Student: The target is a catechol 2,3-dioxygenase-like lactoylglutathione lyase family enzyme from Pseudomonadota.

Target sequence: MSIFTHICLGTNDLPRARRFYDAALAPLGIRNLGDFGDQGIAYGHALAELLILRPLDGAPASAANGGTVSFKAPGRDAVRAFHRAGLACGGSDAGAPGPRGAVEHAFGAYLRDPDGNKICAYCFGAND

Starting minibinder: SEARRRFLVQAHALILSGQATQEDFRRYREVVRRIAEATPWREFSEQEREMALFLGEALSADSGDPSLAELVRRRARQ

Modelled complex:
Amino acid sequence: MSIFTHICLGTNDLPRARRFYDAALAPLGIRNLGDFGDQGIAYGHALAELLILRPLDGAPASAANGGTVSFKAPGRDAVRAFHRAGLACGGSDAGAPGPRGAVEHAFGAYLRDPDGNKICAYCFGAND
Amino acid sequence: SEARRRFLVQAHALILSGQATQEDFRRYREVVRRIAEATPWREFSEQEREMALFLGEALSADSGDPSLAELVRRRARQ
């Protein structure tokens, strides 16, 4: 059970962000749930859990230094696909797919989205 | 229907974003009530059920009128 109801990440270009997140999140089983107004896009498994949105105050979006949003991946192939698809669709590399630290079976990859937000995907299973 | 699902997603996300206006809340309450009254609960997908329950509670809390939350909960038990 997560402590989060939802996460918001800001964008300055909704079509560009949509292309990136549709591609990167699909391998993780995270669906585009639809737009809300002209302000943002909702993603999740069933409920809206991630909102990609224009900032409420109308100022340019910026990435928080030190902020990282981590997504659950069903397996190592999904982590690799997340990273590959994000790179192909406007993201940039922030850490290639691979084992992470001393945590047994931790396997993750990191991207920056087109607005500079840092994200990652992790799985912790012994197999892919 | 797809139109029902899209509306529920939009209302849910807009409220969570903090961008819903007073007019949005009024409109959502009216539409969610019509959906809950007109649609057999078994016809809702699991996603739609979860969103309807969330919206019933949130819209009732905003208005101070519990009737929508009570309606949706009652439908969920049937």

Tutor: Every structure and outcome here comes from prediction rather than measurement.

Student: In the first trial, how would the binder mutation L16N change the interaction with the target?

Tutor: It is predicted to weaken it. L16 rests against the target's H6 and hydrogen-bonds to it through its own backbone. With asparagine, no reliable binding arrangement emerges. A small polar side chain probably cannot cover the histidine ring as leucine does.

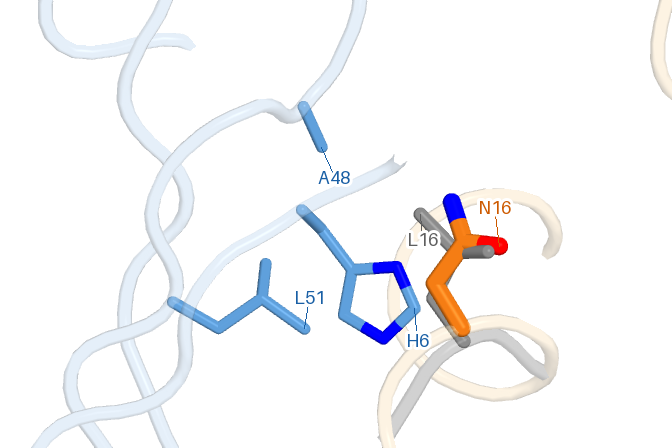
L16N, with the old side chain in gray, the new one in orange, and target residues H6, A48 and L51 in blue. Dashes in these pictures mark polar contacts in a single prediction; a bond that most other predictions lack is treated as absent in the text.

Student: Is binding preserved in the A13Q variant?

Tutor: No, predicted binding is reduced. A13, in the binder's first helix, sits against the target's F36, and the glutamine variant cannot be placed with confidence. There may be room for little more than a methyl group.

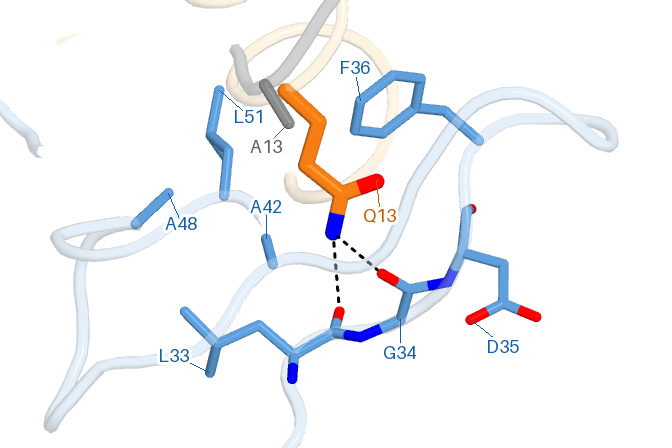
A13Q amid target residues including L33, F36 and A42.

Student: Should Q10R bind worse than the best design so far?

Tutor: No, it is expected to bind about the same, so it is not kept. Q10 only grazes the target's D35 and F36, whereas arginine lies against F36. Packing appears elsewhere too, but the binder's Q19 loses its hydrogen bond to the target's R54 backbone.

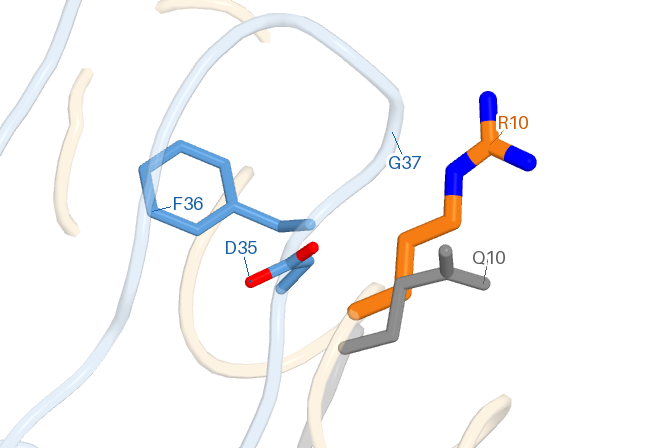
Q10R beside target residues D35, F36 and G37.

Student: Does A13E leave the target bound more firmly?

Tutor: No, less firmly in the prediction. Alanine's contact with the target's F36 gives way to an uncertain complex. Glutamate is about as large as glutamine, and burying its charge could add to the cost.

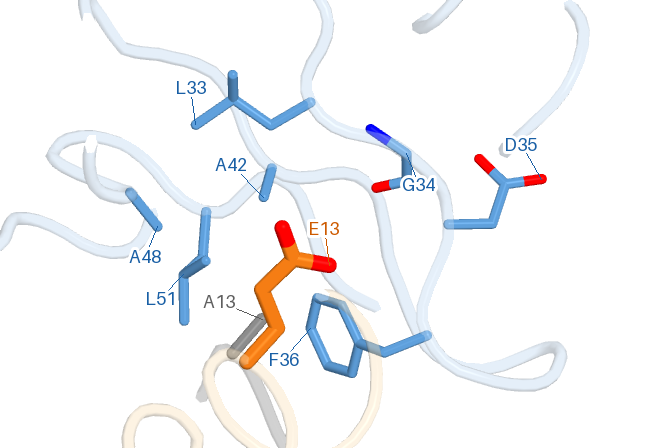
A13E amid target residues including D35, F36 and L51.

Student: Are R5L and Q10V together likely to make the binder stickier?

Tutor: No, predicted binding is unchanged, and neither is kept. In the first helix, R5 brushes the target's L33, while leucine finds no lasting contact. V10 skims the target's D35 and F36 as glutamine does. Hydrophobic side chains presumably offer little unless they become buried.

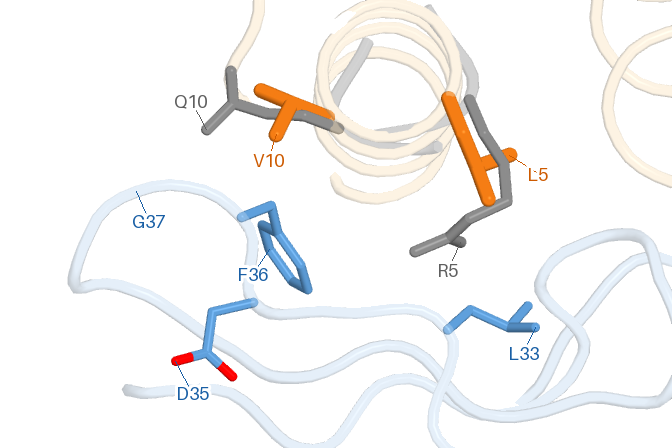
R5L and Q10V with target residues L33, D35, F36 and G37.

Student: Say what Q10K does to the interaction.

Tutor: Nothing notable; the modelled interaction holds, and glutamine stays. Like arginine, lysine turns a glancing contact with the target's F36 into fuller packing, which seems to count for little here.

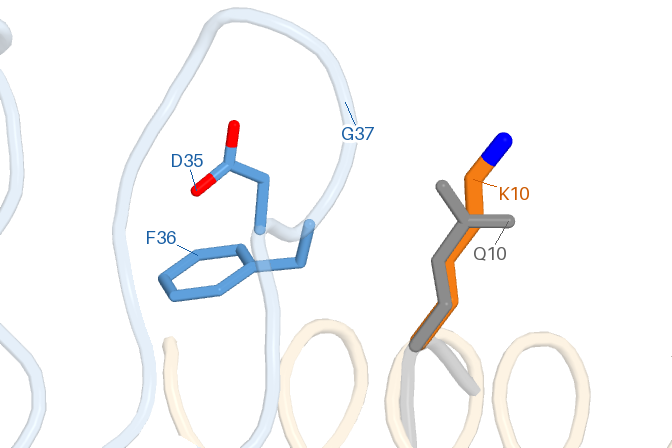
Q10K beside target residues D35, F36 and G37.

Student: How would L16F change the interaction?

Tutor: It would weaken it, by the prediction. Leucine's packing and backbone hydrogen bond with the target's H6 give way to no dependable arrangement. Being hydrophobic is apparently not enough at this position.

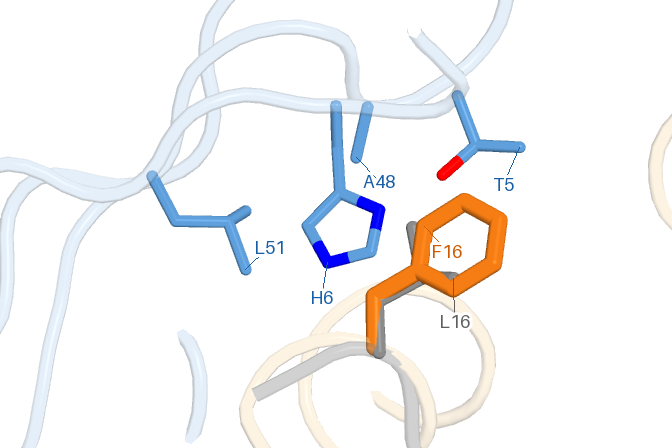
L16F near target residues T5, H6, A48 and L51.

Student: Is binding preserved with V9Y and Q10Y together?

Tutor: No, it is computed to fall. The binder's V9 nestles against the target's L33, with Q10 just reaching D35 and F36 there, and the double mutant has no clear placement. Since position 10 tolerates other substitutions, crowding at 9 is plausible, but neither mutation is tested alone.

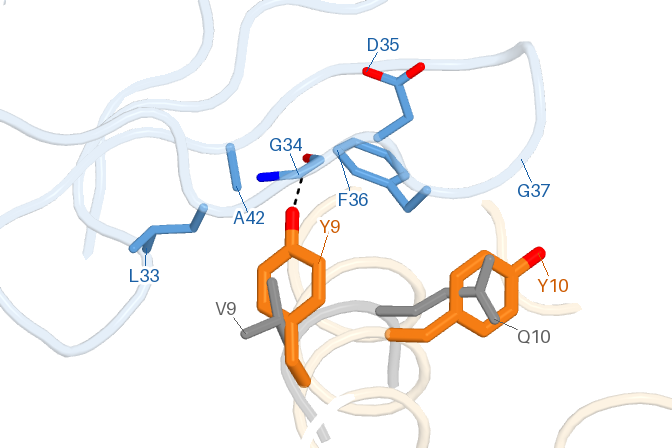
V9Y and Q10Y with target residues including L33, G34 and F36.

Student: Should the variant with G18I and E50I bind worse?

Tutor: Yes, it is predicted to bind worse than the best design so far. G18, in a binder loop, lightly touches the target's L56, and E50, in the third helix, leans on the target's L47. The variant's position is uncertain. Isoleucine might strain a turn that suits glycine, though either mutation could be responsible.

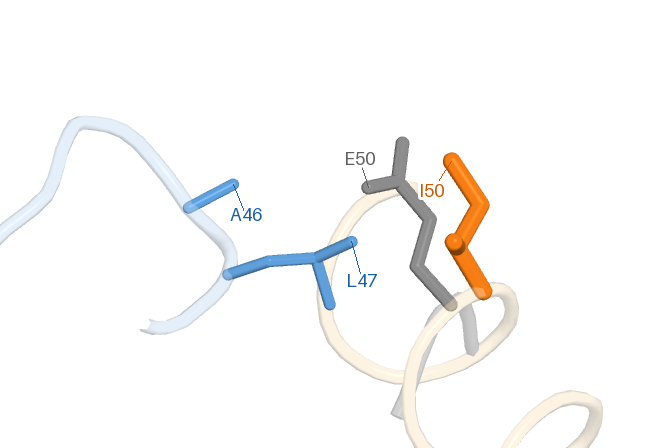
E50I near target residues A46 and L47, with the variant laid onto the earlier design's pose.

Student: Does L16Y hold the target more firmly?

Tutor: No, about as firmly in the model, so leucine stays. Tyrosine keeps both the packing and the backbone hydrogen bond with the target's H6. Ring size alone therefore cannot explain phenylalanine's result, and the contacts do not show why the two differ.

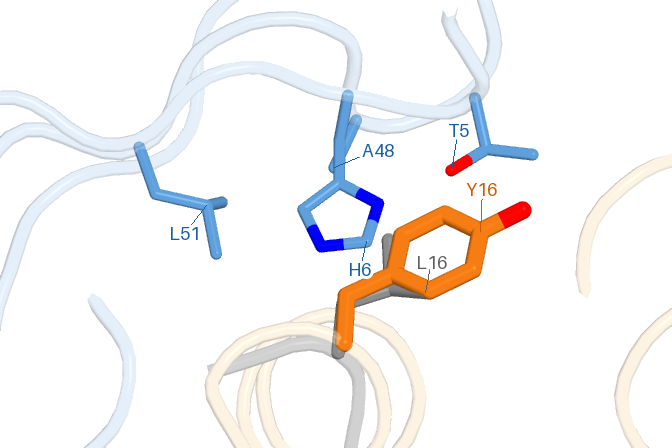
L16Y near target residues T5, H6, A48 and L51.

Student: Is Q47N likely to make the binder stickier?

Tutor: No, predicted binding is much the same. Q47, in the third helix, touches the target's A46 and hydrogen-bonds to its backbone. Asparagine keeps both contacts and adds bonds to the target's R31 and H45 backbone, while the binder's Q19 loses its bond to the target's R54. Such new bonds may merely replace ones to water. The start remains the best design so far.

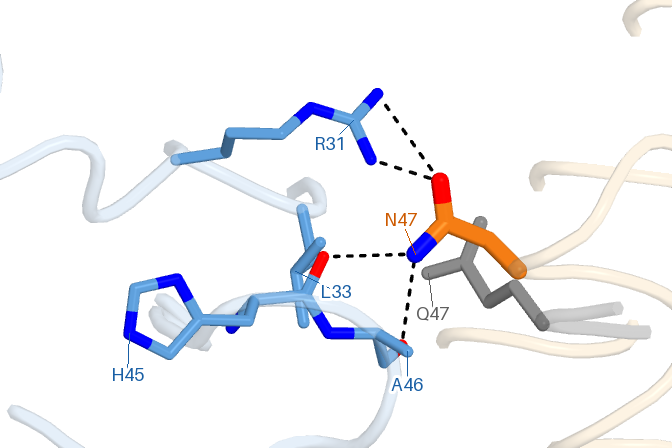
Q47N with target residues R31, L33, H45 and A46.

Student: What does S17A do to the interaction?

Tutor: It tightens the predicted interaction and is carried forward. S17, at the end of the first helix, lies against the target's F36, while alanine lightly touches the target's F36, L51 and L53. A methyl probably suits this greasy patch better than a hydroxyl. Elsewhere, packing shifts and the binder's Q19 and Q47 lose hydrogen bonds to the target's backbone, so tallying contacts would mislead.

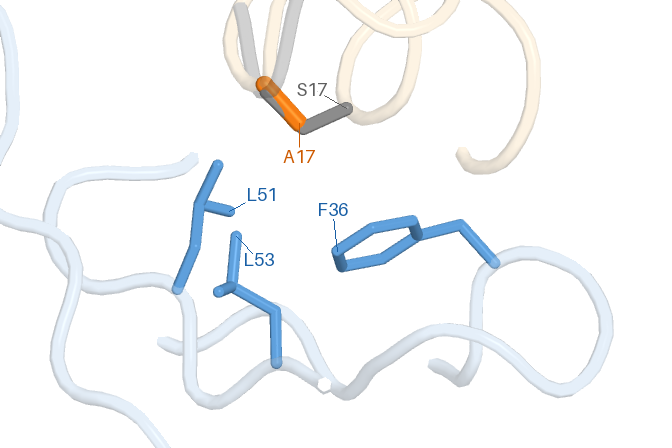
S17A facing target residues F36, L51 and L53.

Student: How would H12F change the interaction of that design?

Tutor: It is predicted to weaken it greatly. H12, in the first helix, fits against the target's L47 and A48 and hydrogen-bonds to the A48 backbone. Phenylalanine offers a ring but cannot make that bond, which may be why no convincing complex results.

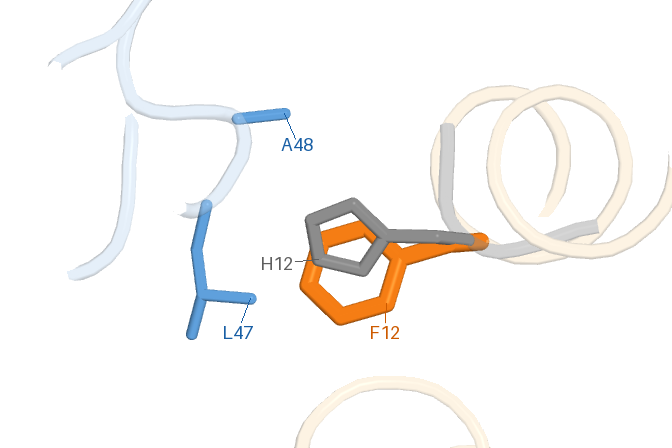
H12F beside target residues L47 and A48.

Student: Is binding preserved in the Q19R variant?

Tutor: Preserved and greatly improved in the prediction, so Q19R joins S17A. From the binder's loop, Q19 rests against the target's Q39 and L56. Arginine hydrogen-bonds to the target's Q39 and R54 backbone and lies along its L53 and L56. Its long stem and polar tip seem well matched to this mixed surface. The binder's Q10 also gains a hydrogen bond to the target's G37 backbone.

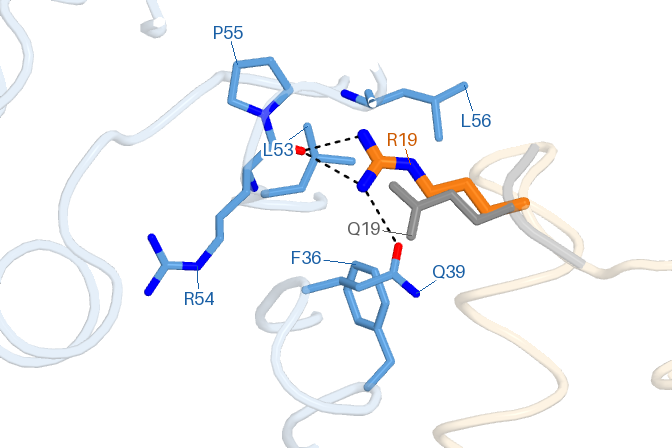
Q19R with target residues including Q39, L53, R54 and L56.

Student: Should A13W bind worse than the best design so far?

Tutor: Yes, it is expected to bind far worse. Alanine fits against the target's F36, but tryptophan leaves the complex unresolved. Polar, charged and aromatic replacements all lose here, which points to a size limit.

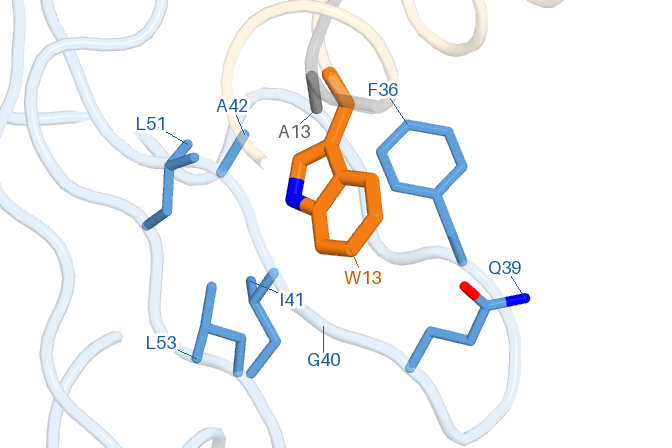
A13W amid target residues including F36, A42, L51 and L53.

Student: With S17A and Q19R in place, does L16F leave the target bound more firmly?

Tutor: No, far less firmly, as modelled. Phenylalanine keeps leucine's contacts with the target's H6 and A48. However, the binder's Q10 loses its bond to the target's G37, and the binder's Q47 loses the hydrogen bond and packing it now has with the target's L33. The ring may shift the binder, but the local contacts do not explain so large a drop.

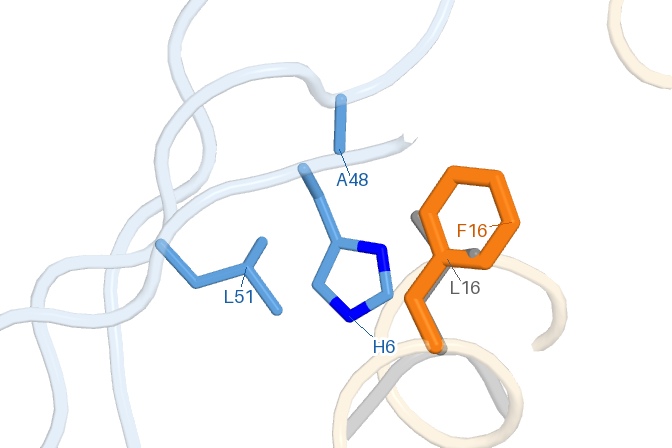
L16F near target residues H6, A48 and L51.

Student: Are E50A and F54W together likely to make the binder stickier?

Tutor: Yes, it is predicted to be stickier, and both are carried forward. In the third helix, A50 retains glutamate's packing against the target's A46 and L47, while W54 settles onto that same leucine, which F54 only brushes. A broader ring or less charge could suit this nonpolar loop, but the trial cannot separate the two.

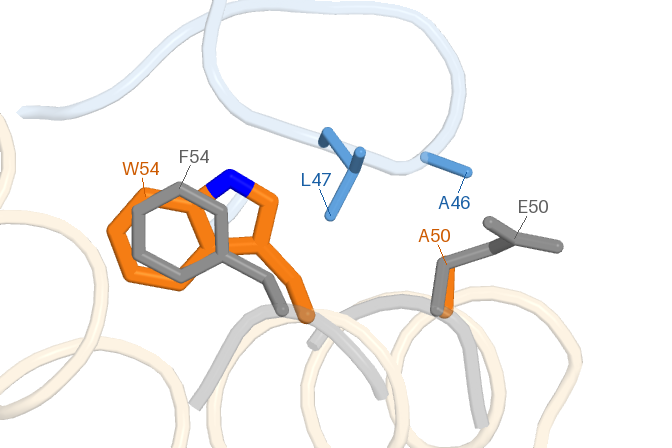
E50A and F54W beside target residues A46 and L47.

Student: Say what Q47V and M51V together do to the interaction.

Tutor: Nothing notable; predicted binding holds, and neither is kept. The binder's V47 still touches the target's L33 but lacks glutamine's hydrogen bond to its backbone. The binder's M51 also meets L33, whereas V51 only skims the target's A46 and L47. A new salt bridge between the binder's E46 and the target's R31 may offset these losses.

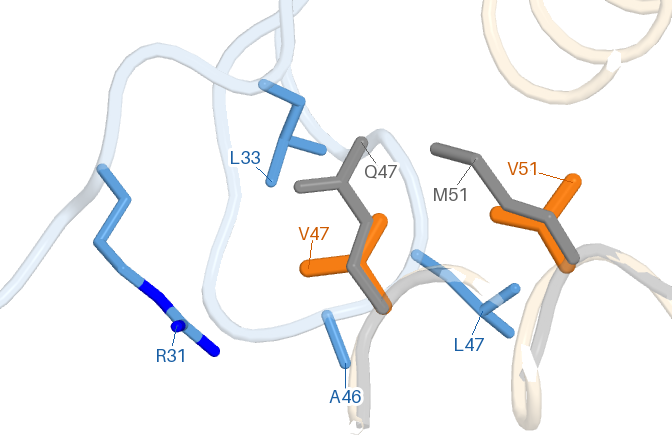
Q47V and M51V with target residues R31, L33, A46 and L47.

Student: Which design ranks best overall?

Tutor: The one carrying S17A, Q19R, E50A and F54W. Its interface is confidently modelled, and it is predicted to bind far better than the start.

Its sequence: SEARRRFLVQAHALILAGRATQEDFRRYREVVRRIAEATPWREFSEQERAMALWLGEALSADSGDPSLAELVRRRARQ

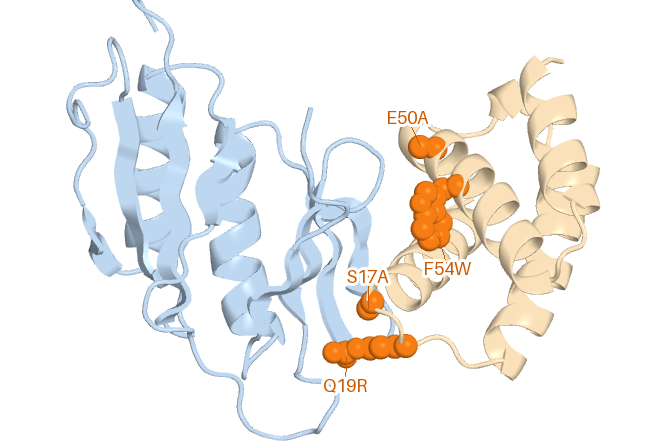
The final complex, with the target in pale blue, the binder in pale orange, and the side chains that differ from the start as orange spheres.

Student: What does this target want from a binder?

Tutor: The predictions favor a closely fitting first helix. That means V9 against the target's L33 and G34, a small A13 and a hydrophobic L14 against its F36, H12 hydrogen-bonded to its A48 backbone, and leucine, or perhaps tyrosine, at 16 against its H6. They prefer alanine to serine at binder position 17, and arginine at 19 to reach the target's Q39, R54 and L56. In the third helix, they favor A50 and W54 as a pair over the target's A46 and L47.

Binder positions 10, 47 and 51 appear more forgiving, and extra contacts alone promise little. The predictions argue against enlarging A13, putting phenylalanine at 12 or 16 or asparagine at 16, and combining V9Y with Q10Y or G18I with E50I.